Scientist: The target is a domain of a GntR family transcriptional regulator from Pseudomonadota. What is the site like?

Colleague: It is mostly helical, with some strands and loops, and mixes methionine-rich hydrophobic patches with arginines and other polar groups.

Scientist: The target sequence is: MVAAPQLAANLTNMKLMSGGVTSELFEQIVYRMLSEGSYAKHRKRMVQRLMEAGGRVEQWLRRCGCELPMAFEGGMFIWARLPPGVNGELLAQEALKRSMVLAPGTLFGYDPAHRDLMRFNVAHSDEPRVQRVFEALLVQAVRAA

The starting design, a three-helix minibinder of 63 residues, is: SEDAEIVRLYLAAPDKQAEEVRTGDPQPFLEALARLFALGRRNPVAREIAEQVLRYYKKFFED

Colleague: Every structure and binding change we discuss is a computer prediction, not an observation.

Scientist: Take Y10E with D63Y. What do the original residues do, and what happens?

Colleague: Binder Tyr10 lies against target Val101 and hydrogen-bonds to His124, while binder Asp63 forms a salt bridge with target Arg45. The pair is expected to reduce affinity sharply, and the variant has no reliable placement. Losing either set of contacts could be responsible.

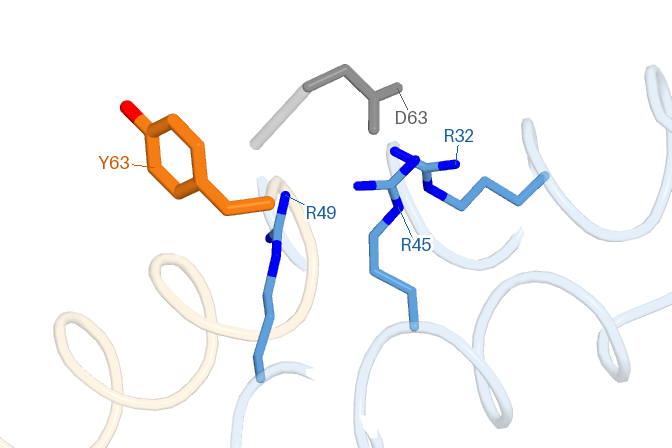
D63Y overlaid on the earlier design's pose near target Arg32, Arg45 and Arg49, with the old side chain gray, the new one orange and target residues blue. Only one of the repeated predictions is pictured each time, with dashes for its possible hydrogen bonds; the text follows the consensus of the predictions, so the two can differ.

Scientist: What about V21A, in the first helix?

Colleague: Binder Val21 makes a backbone hydrogen bond with target Arg43. The variant is predicted to bind more weakly, and its position is uncertain. Alanine can make the same backbone bond, so the lost side-chain bulk is the likelier cause.

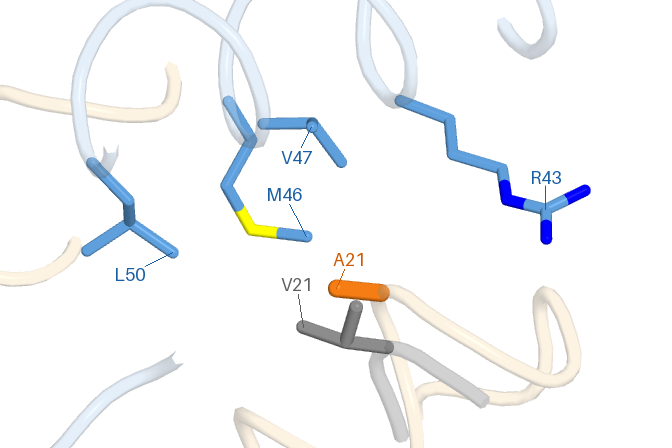
V21A beside target Arg43, Met46, Val47 and Leu50.

Scientist: And A34L together with F61L?

Colleague: Binder Ala34 only grazes target Met14 and Ser18. Binder Phe61 rests against target Ile29, Arg32 and His42, with a backbone hydrogen bond to that arginine. Predicted affinity decreases, and no dependable complex emerges. Leucine might crowd the first site or underfill the second.

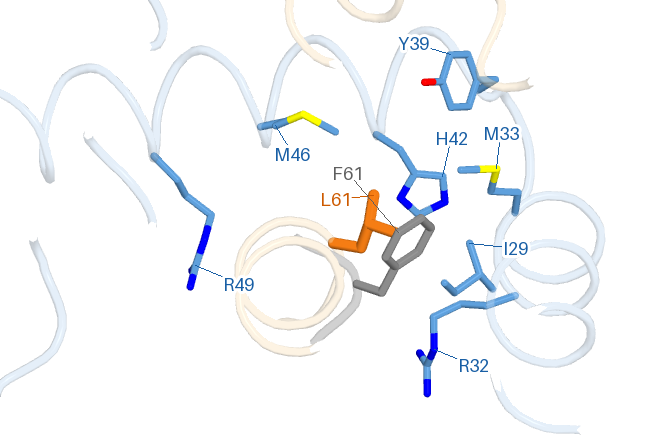
F61L among target Ile29, Arg32, Tyr39 and His42.

Scientist: How does F29L fare?

Colleague: Binder Phe29, in the second helix, has no consistent contact with the target. The mutation is predicted to impair binding and leaves the docking unresolved. Contacts don't explain this, though the ring may support the binder's own fold.

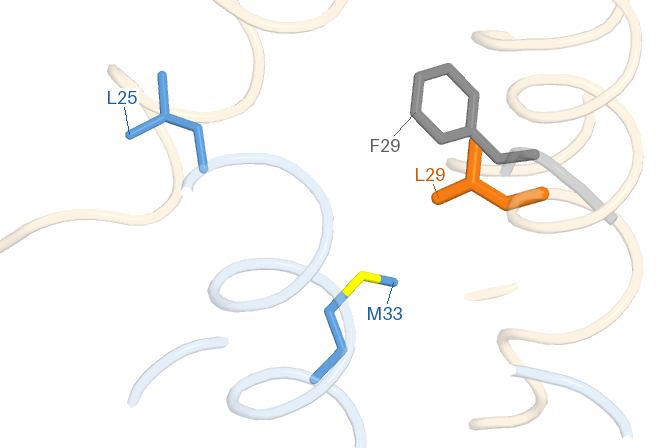
F29L with target Leu25 and Met33.

Scientist: What does F60E do in the third helix?

Colleague: Binder Phe60 sits among target Met46, Arg49, Leu50 and Ala123, and has a backbone hydrogen bond with the arginine. Glutamate is expected to reduce affinity. There is no trustworthy pose, but putting a charge into this largely nonpolar patch probably carries a desolvation cost.

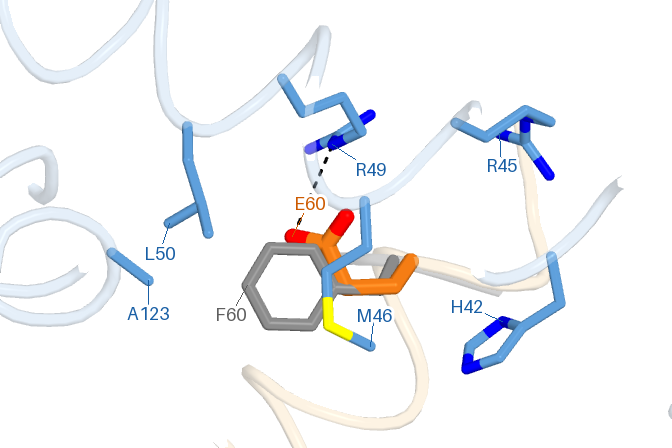
F60E near target Met46, Arg49, Leu50 and Ala123.

Scientist: Suppose we combine E20V and V21Y.

Colleague: Binder Glu20 hydrogen-bonds to target Tyr39, and binder Val21 has its backbone bond to target Arg43. Predicted affinity is essentially unchanged, so the starting design remains the current lead. The new valine leans on target Tyr39, while the tyrosine keeps the backbone bond and touches target Arg43 and Met46. Added packing may offset the lost hydrogen bond.

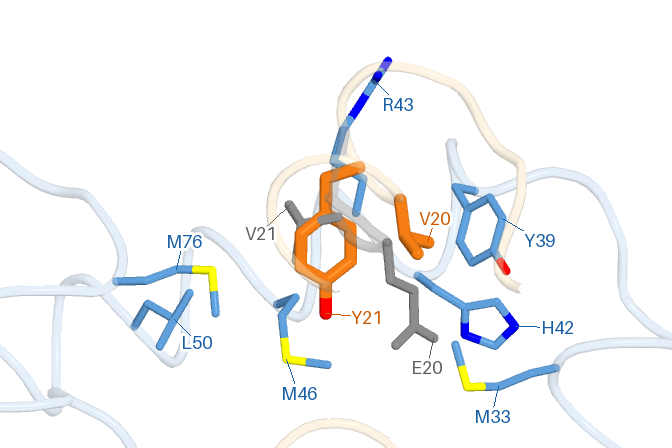
E20V and V21Y with target Tyr39, Arg43 and Met46.

Scientist: What happens with Y57V?

Colleague: Binder Tyr57, in the third helix, covers target Leu25 and Ile29. The variant is predicted to bind far more weakly and cannot be placed with confidence. Valine is hydrophobic, but probably too short to reach that surface.

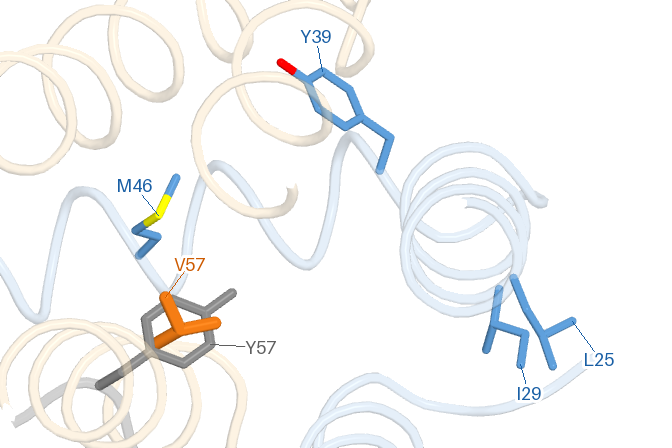
Y57V near target Leu25, Ile29, Tyr39 and Met46.

Scientist: And Q27Y, in the second helix?

Colleague: Binder Gln27 hydrogen-bonds to target Asn10 and lies against both it and Met14. Predicted affinity increases greatly, making this the current lead. Tyrosine touches the same residues without the hydrogen bond, suggesting that a broad ring suits the methionine surface better. Elsewhere, target Arg32 gains a salt bridge with binder Glu20 and a hydrogen bond with binder Tyr57, which may contribute.

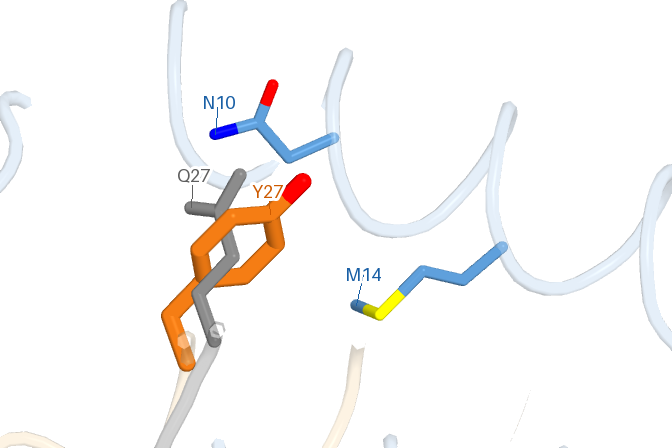
Q27Y beside target Asn10 and Met14.

Scientist: With Q27Y carried forward, what does Y56E do?

Colleague: Binder Tyr56, in the third helix, hydrogen-bonds to target Asn121 and rests on Ala123 and His124. The mutation is predicted to impair binding severely. Glutamate touches and hydrogen-bonds to target His124, but loses the other partners and sits near target Glu127, where repulsion is likely. Binder Tyr10 also loses its hold on that histidine.

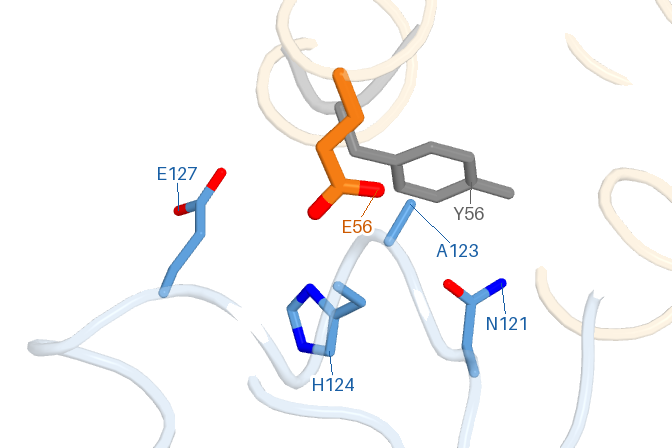
Y56E with target Asn121, Ala123, His124 and Glu127.

Scientist: What if Y56E comes with K58R?

Colleague: Binder Tyr56 has the contacts just described, and binder Lys58 has no stable partner in the current lead. Predicted affinity decreases, though less than with Y56E alone. The glutamate still lies near target Glu127, while the arginine reaches target Leu25, perhaps recovering some packing.

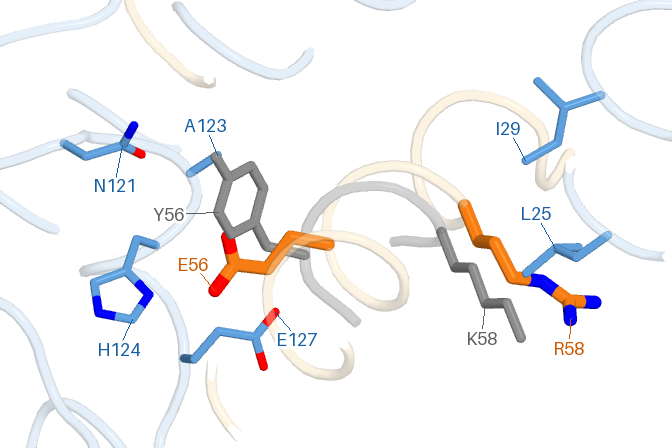
Y56E and K58R with target Leu25, Asn121, His124 and Glu127.

Scientist: Back in the first helix, how about A18M with V21A?

Colleague: Binder Ala18 touches target Met76, and binder Val21 still bonds through the backbone to target Arg43. The pair is expected to reduce affinity greatly. Both contacts survive, so they don't explain the drop. The salt bridge from binder Glu20 to target Arg32 disappears, which may reflect a wider shift, but neither mutation can be singled out.

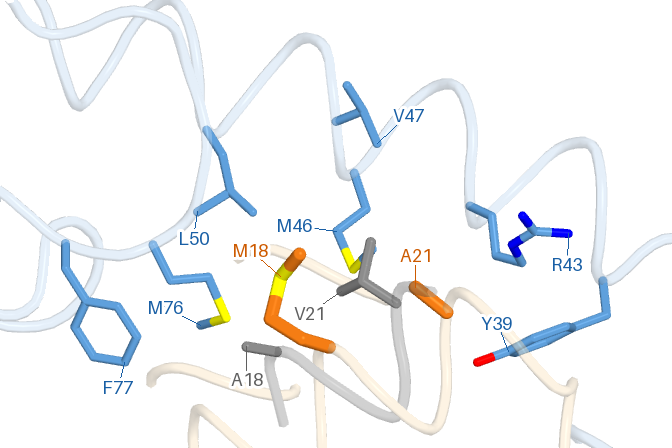
A18M and V21A near target Arg43, Met46, Met76 and Phe77.

Scientist: What is the prediction for P26E?

Colleague: Binder Pro26, in the second helix, nestles against target Ile29 and Met33. This variant is predicted to bind much more weakly, with no settled pose. In this background, a charged side chain may be a poor replacement for compact nonpolar packing.

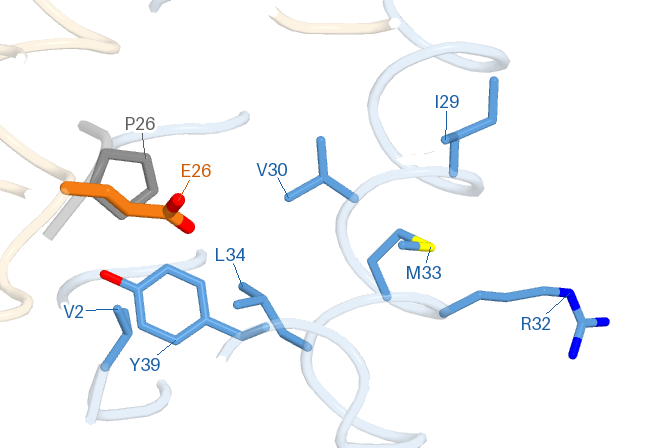
P26E near target Ile29, Arg32, Met33 and Tyr39.

Scientist: And Y27E combined with R41M?

Colleague: Binder Tyr27 lies on target Asn10 and Met14, whereas binder Arg41 just brushes target Met17, Ser18 and Gly19. Predicted affinity decreases steeply, and the binding geometry is uncertain. Removing the ring that helped earlier is a plausible cause, although R41M may share the blame.

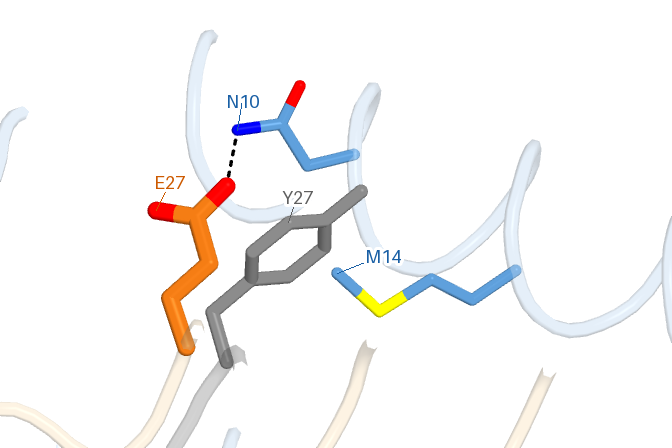
Y27E beside target Asn10 and Met14.

Scientist: How does Y56W compare with the current lead?

Colleague: It replaces the binder tyrosine that bonds to target Asn121 and touches Ala123 and His124. The mutation is predicted to impair binding. Tryptophan keeps only the histidine contact, so an aromatic ring alone seems insufficient without tyrosine's shape or hydroxyl.

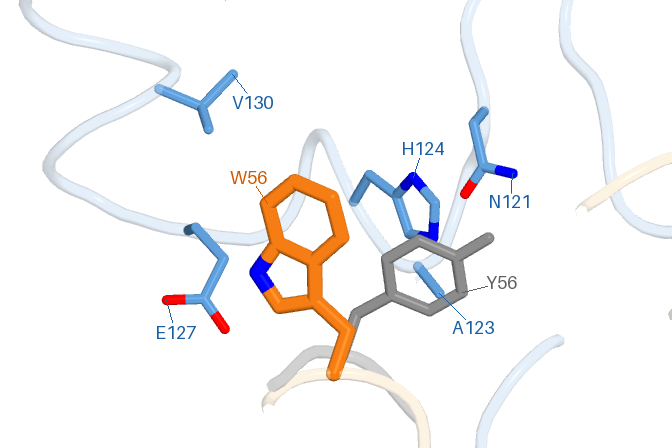
Y56W with target Asn121, Ala123, His124, Glu127 and Val130.

Scientist: And Y56S?

Colleague: The same tyrosine contacts are at stake, and this variant is also predicted to bind more weakly. Serine touches target His124 but makes no bond to Asn121. It probably lacks the length to deliver its hydroxyl where tyrosine does.

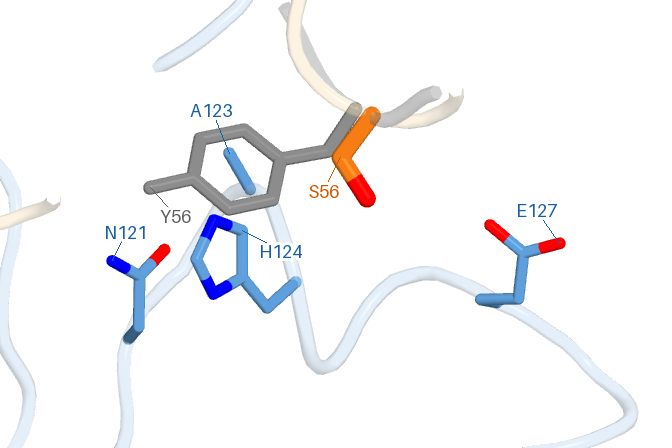
Y56S with target Asn121, Ala123, His124 and Glu127.

Scientist: What about P26E together with E62L?

Colleague: Binder Pro26 contacts target Ile29 and Met33, and binder Glu62, in the terminal loop, has a backbone hydrogen bond with target Arg49. The pair is expected to enhance affinity and joins Q27Y in the current lead. Binder Glu26 touches target Ile29 and forms a salt bridge with Arg32. Binder Leu62 settles against target Leu25, Gln28 and Ile29, with a backbone bond to Arg32. Since P26E alone is strongly unfavorable, the leucine makes the difference here, perhaps by anchoring the tail on a hydrophobic patch. Whether it needs the glutamate is unknown.

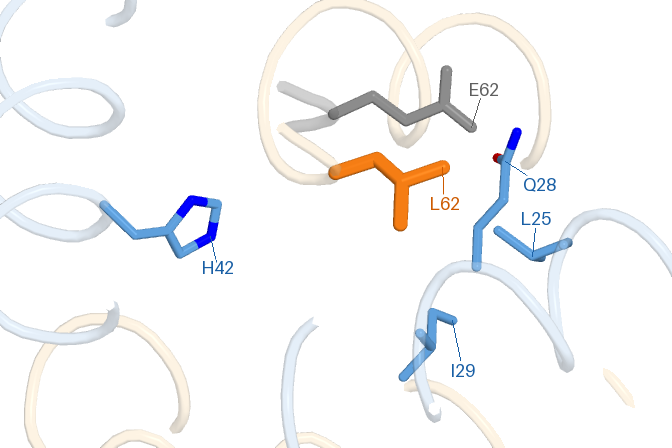
E62L near target Leu25, Gln28, Ile29 and His42.

Scientist: How does Y56E behave in this background?

Colleague: Binder Tyr56 still bonds to target Asn121 and rests on Ala123 and His124. Predicted affinity again decreases sharply. Glutamate keeps both packing contacts and hydrogen-bonds to the histidine, but the asparagine bond goes, as does binder Tyr10's contact with target His124. No close like charge appears this time, so repulsion is unlikely to be the whole explanation.

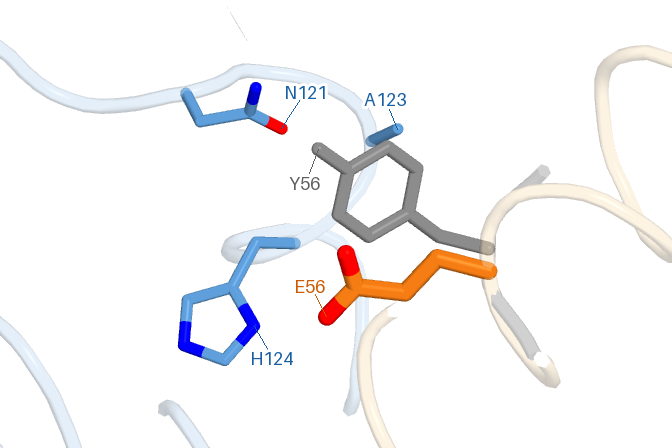
Y56E with target Asn121, Ala123 and His124.

Scientist: What do Q17M and F60P do together?

Colleague: Binder Gln17, in the first helix, touches target Met76. Binder Phe60 now lies among target Arg49, Ala53, Ala123 and Asp126, keeping its backbone bond to the arginine. The pair is predicted to impair binding severely, and no credible pose results. Proline removes the ring and may distort the helix, though its effect isn't separated from the methionine's.

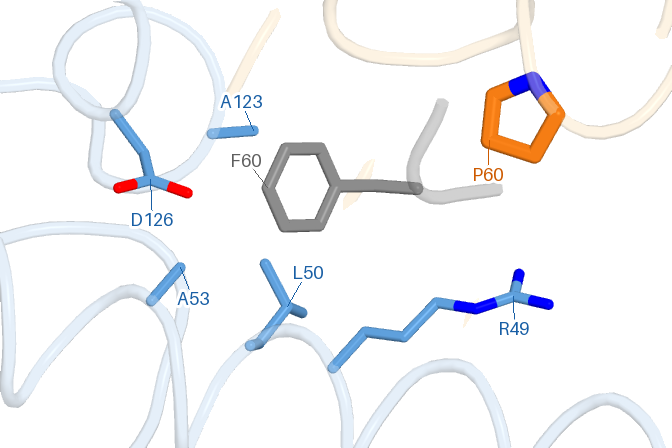
F60P overlaid on the earlier design's pose near target Arg49, Leu50, Ala53, Ala123 and Asp126.

Scientist: And P14S?

Colleague: Binder Pro14, in the first helix, sits against target Phe77. The variant is predicted to bind more tightly and becomes the current lead. Serine hydrogen-bonds to target Asn121. Nearby, binder Gln17 gains a hydrogen bond to target His124, and binder Ala18 meets target Met76 and Phe77. Removing proline may let the helix seat better while supplying a new polar contact.

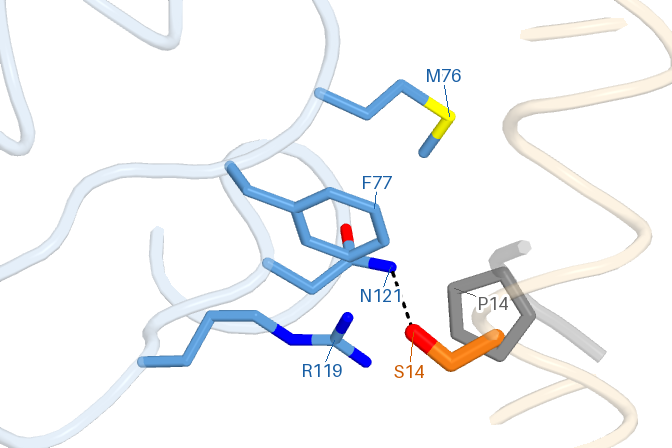
P14S near target Met76, Phe77, Arg119 and Asn121.

Scientist: Which design comes out best overall?

Colleague: The one carrying P14S, P26E, Q27Y and E62L. It is predicted to bind far more tightly than the start, with a confidently modelled interface. Its sequence is: SEDAEIVRLYLAASDKQAEEVRTGDEYPFLEALARLFALGRRNPVAREIAEQVLRYYKKFFLD

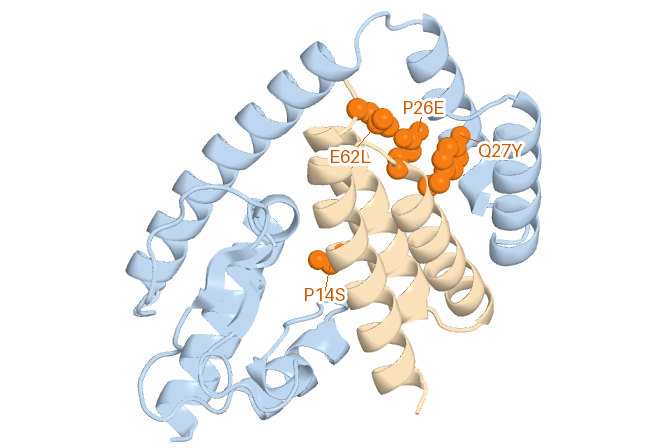
The final complex, with the target pale blue, the binder pale orange and the side chains changed from the start as orange spheres.

Scientist: So what does this target want from a binder?

Colleague: The predictions favor an aromatic ring at binder position 27, against target Asn10 and Met14, and a small hydrogen-bonding residue at 14, facing target Asn121. They favor keeping binder Tyr56 on target His124, where glutamate, tryptophan and serine all fall short, even though its own bond to target Asn121 is absent from the final model. Leucine at binder position 62 helps alongside Glu26, but neither its contacts nor the glutamate's salt bridge persist in that model, so the mechanism is tentative.

Large nonpolar and aromatic side chains carry much of the remaining interface: binder Tyr10 on target Val101 and His124, binder Leu30 on target Met14, Leu25, Phe26 and Ile29, and binder Phe60 and Phe61 around target Leu50. Polar links complete it, including binder Asp15 with target Arg119 and binder Glu48 with target Ser99. The predictions disfavor shrinking binder Val21, Phe29 or Tyr57, placing glutamate at binder position 56 or 60, and introducing P26E by itself.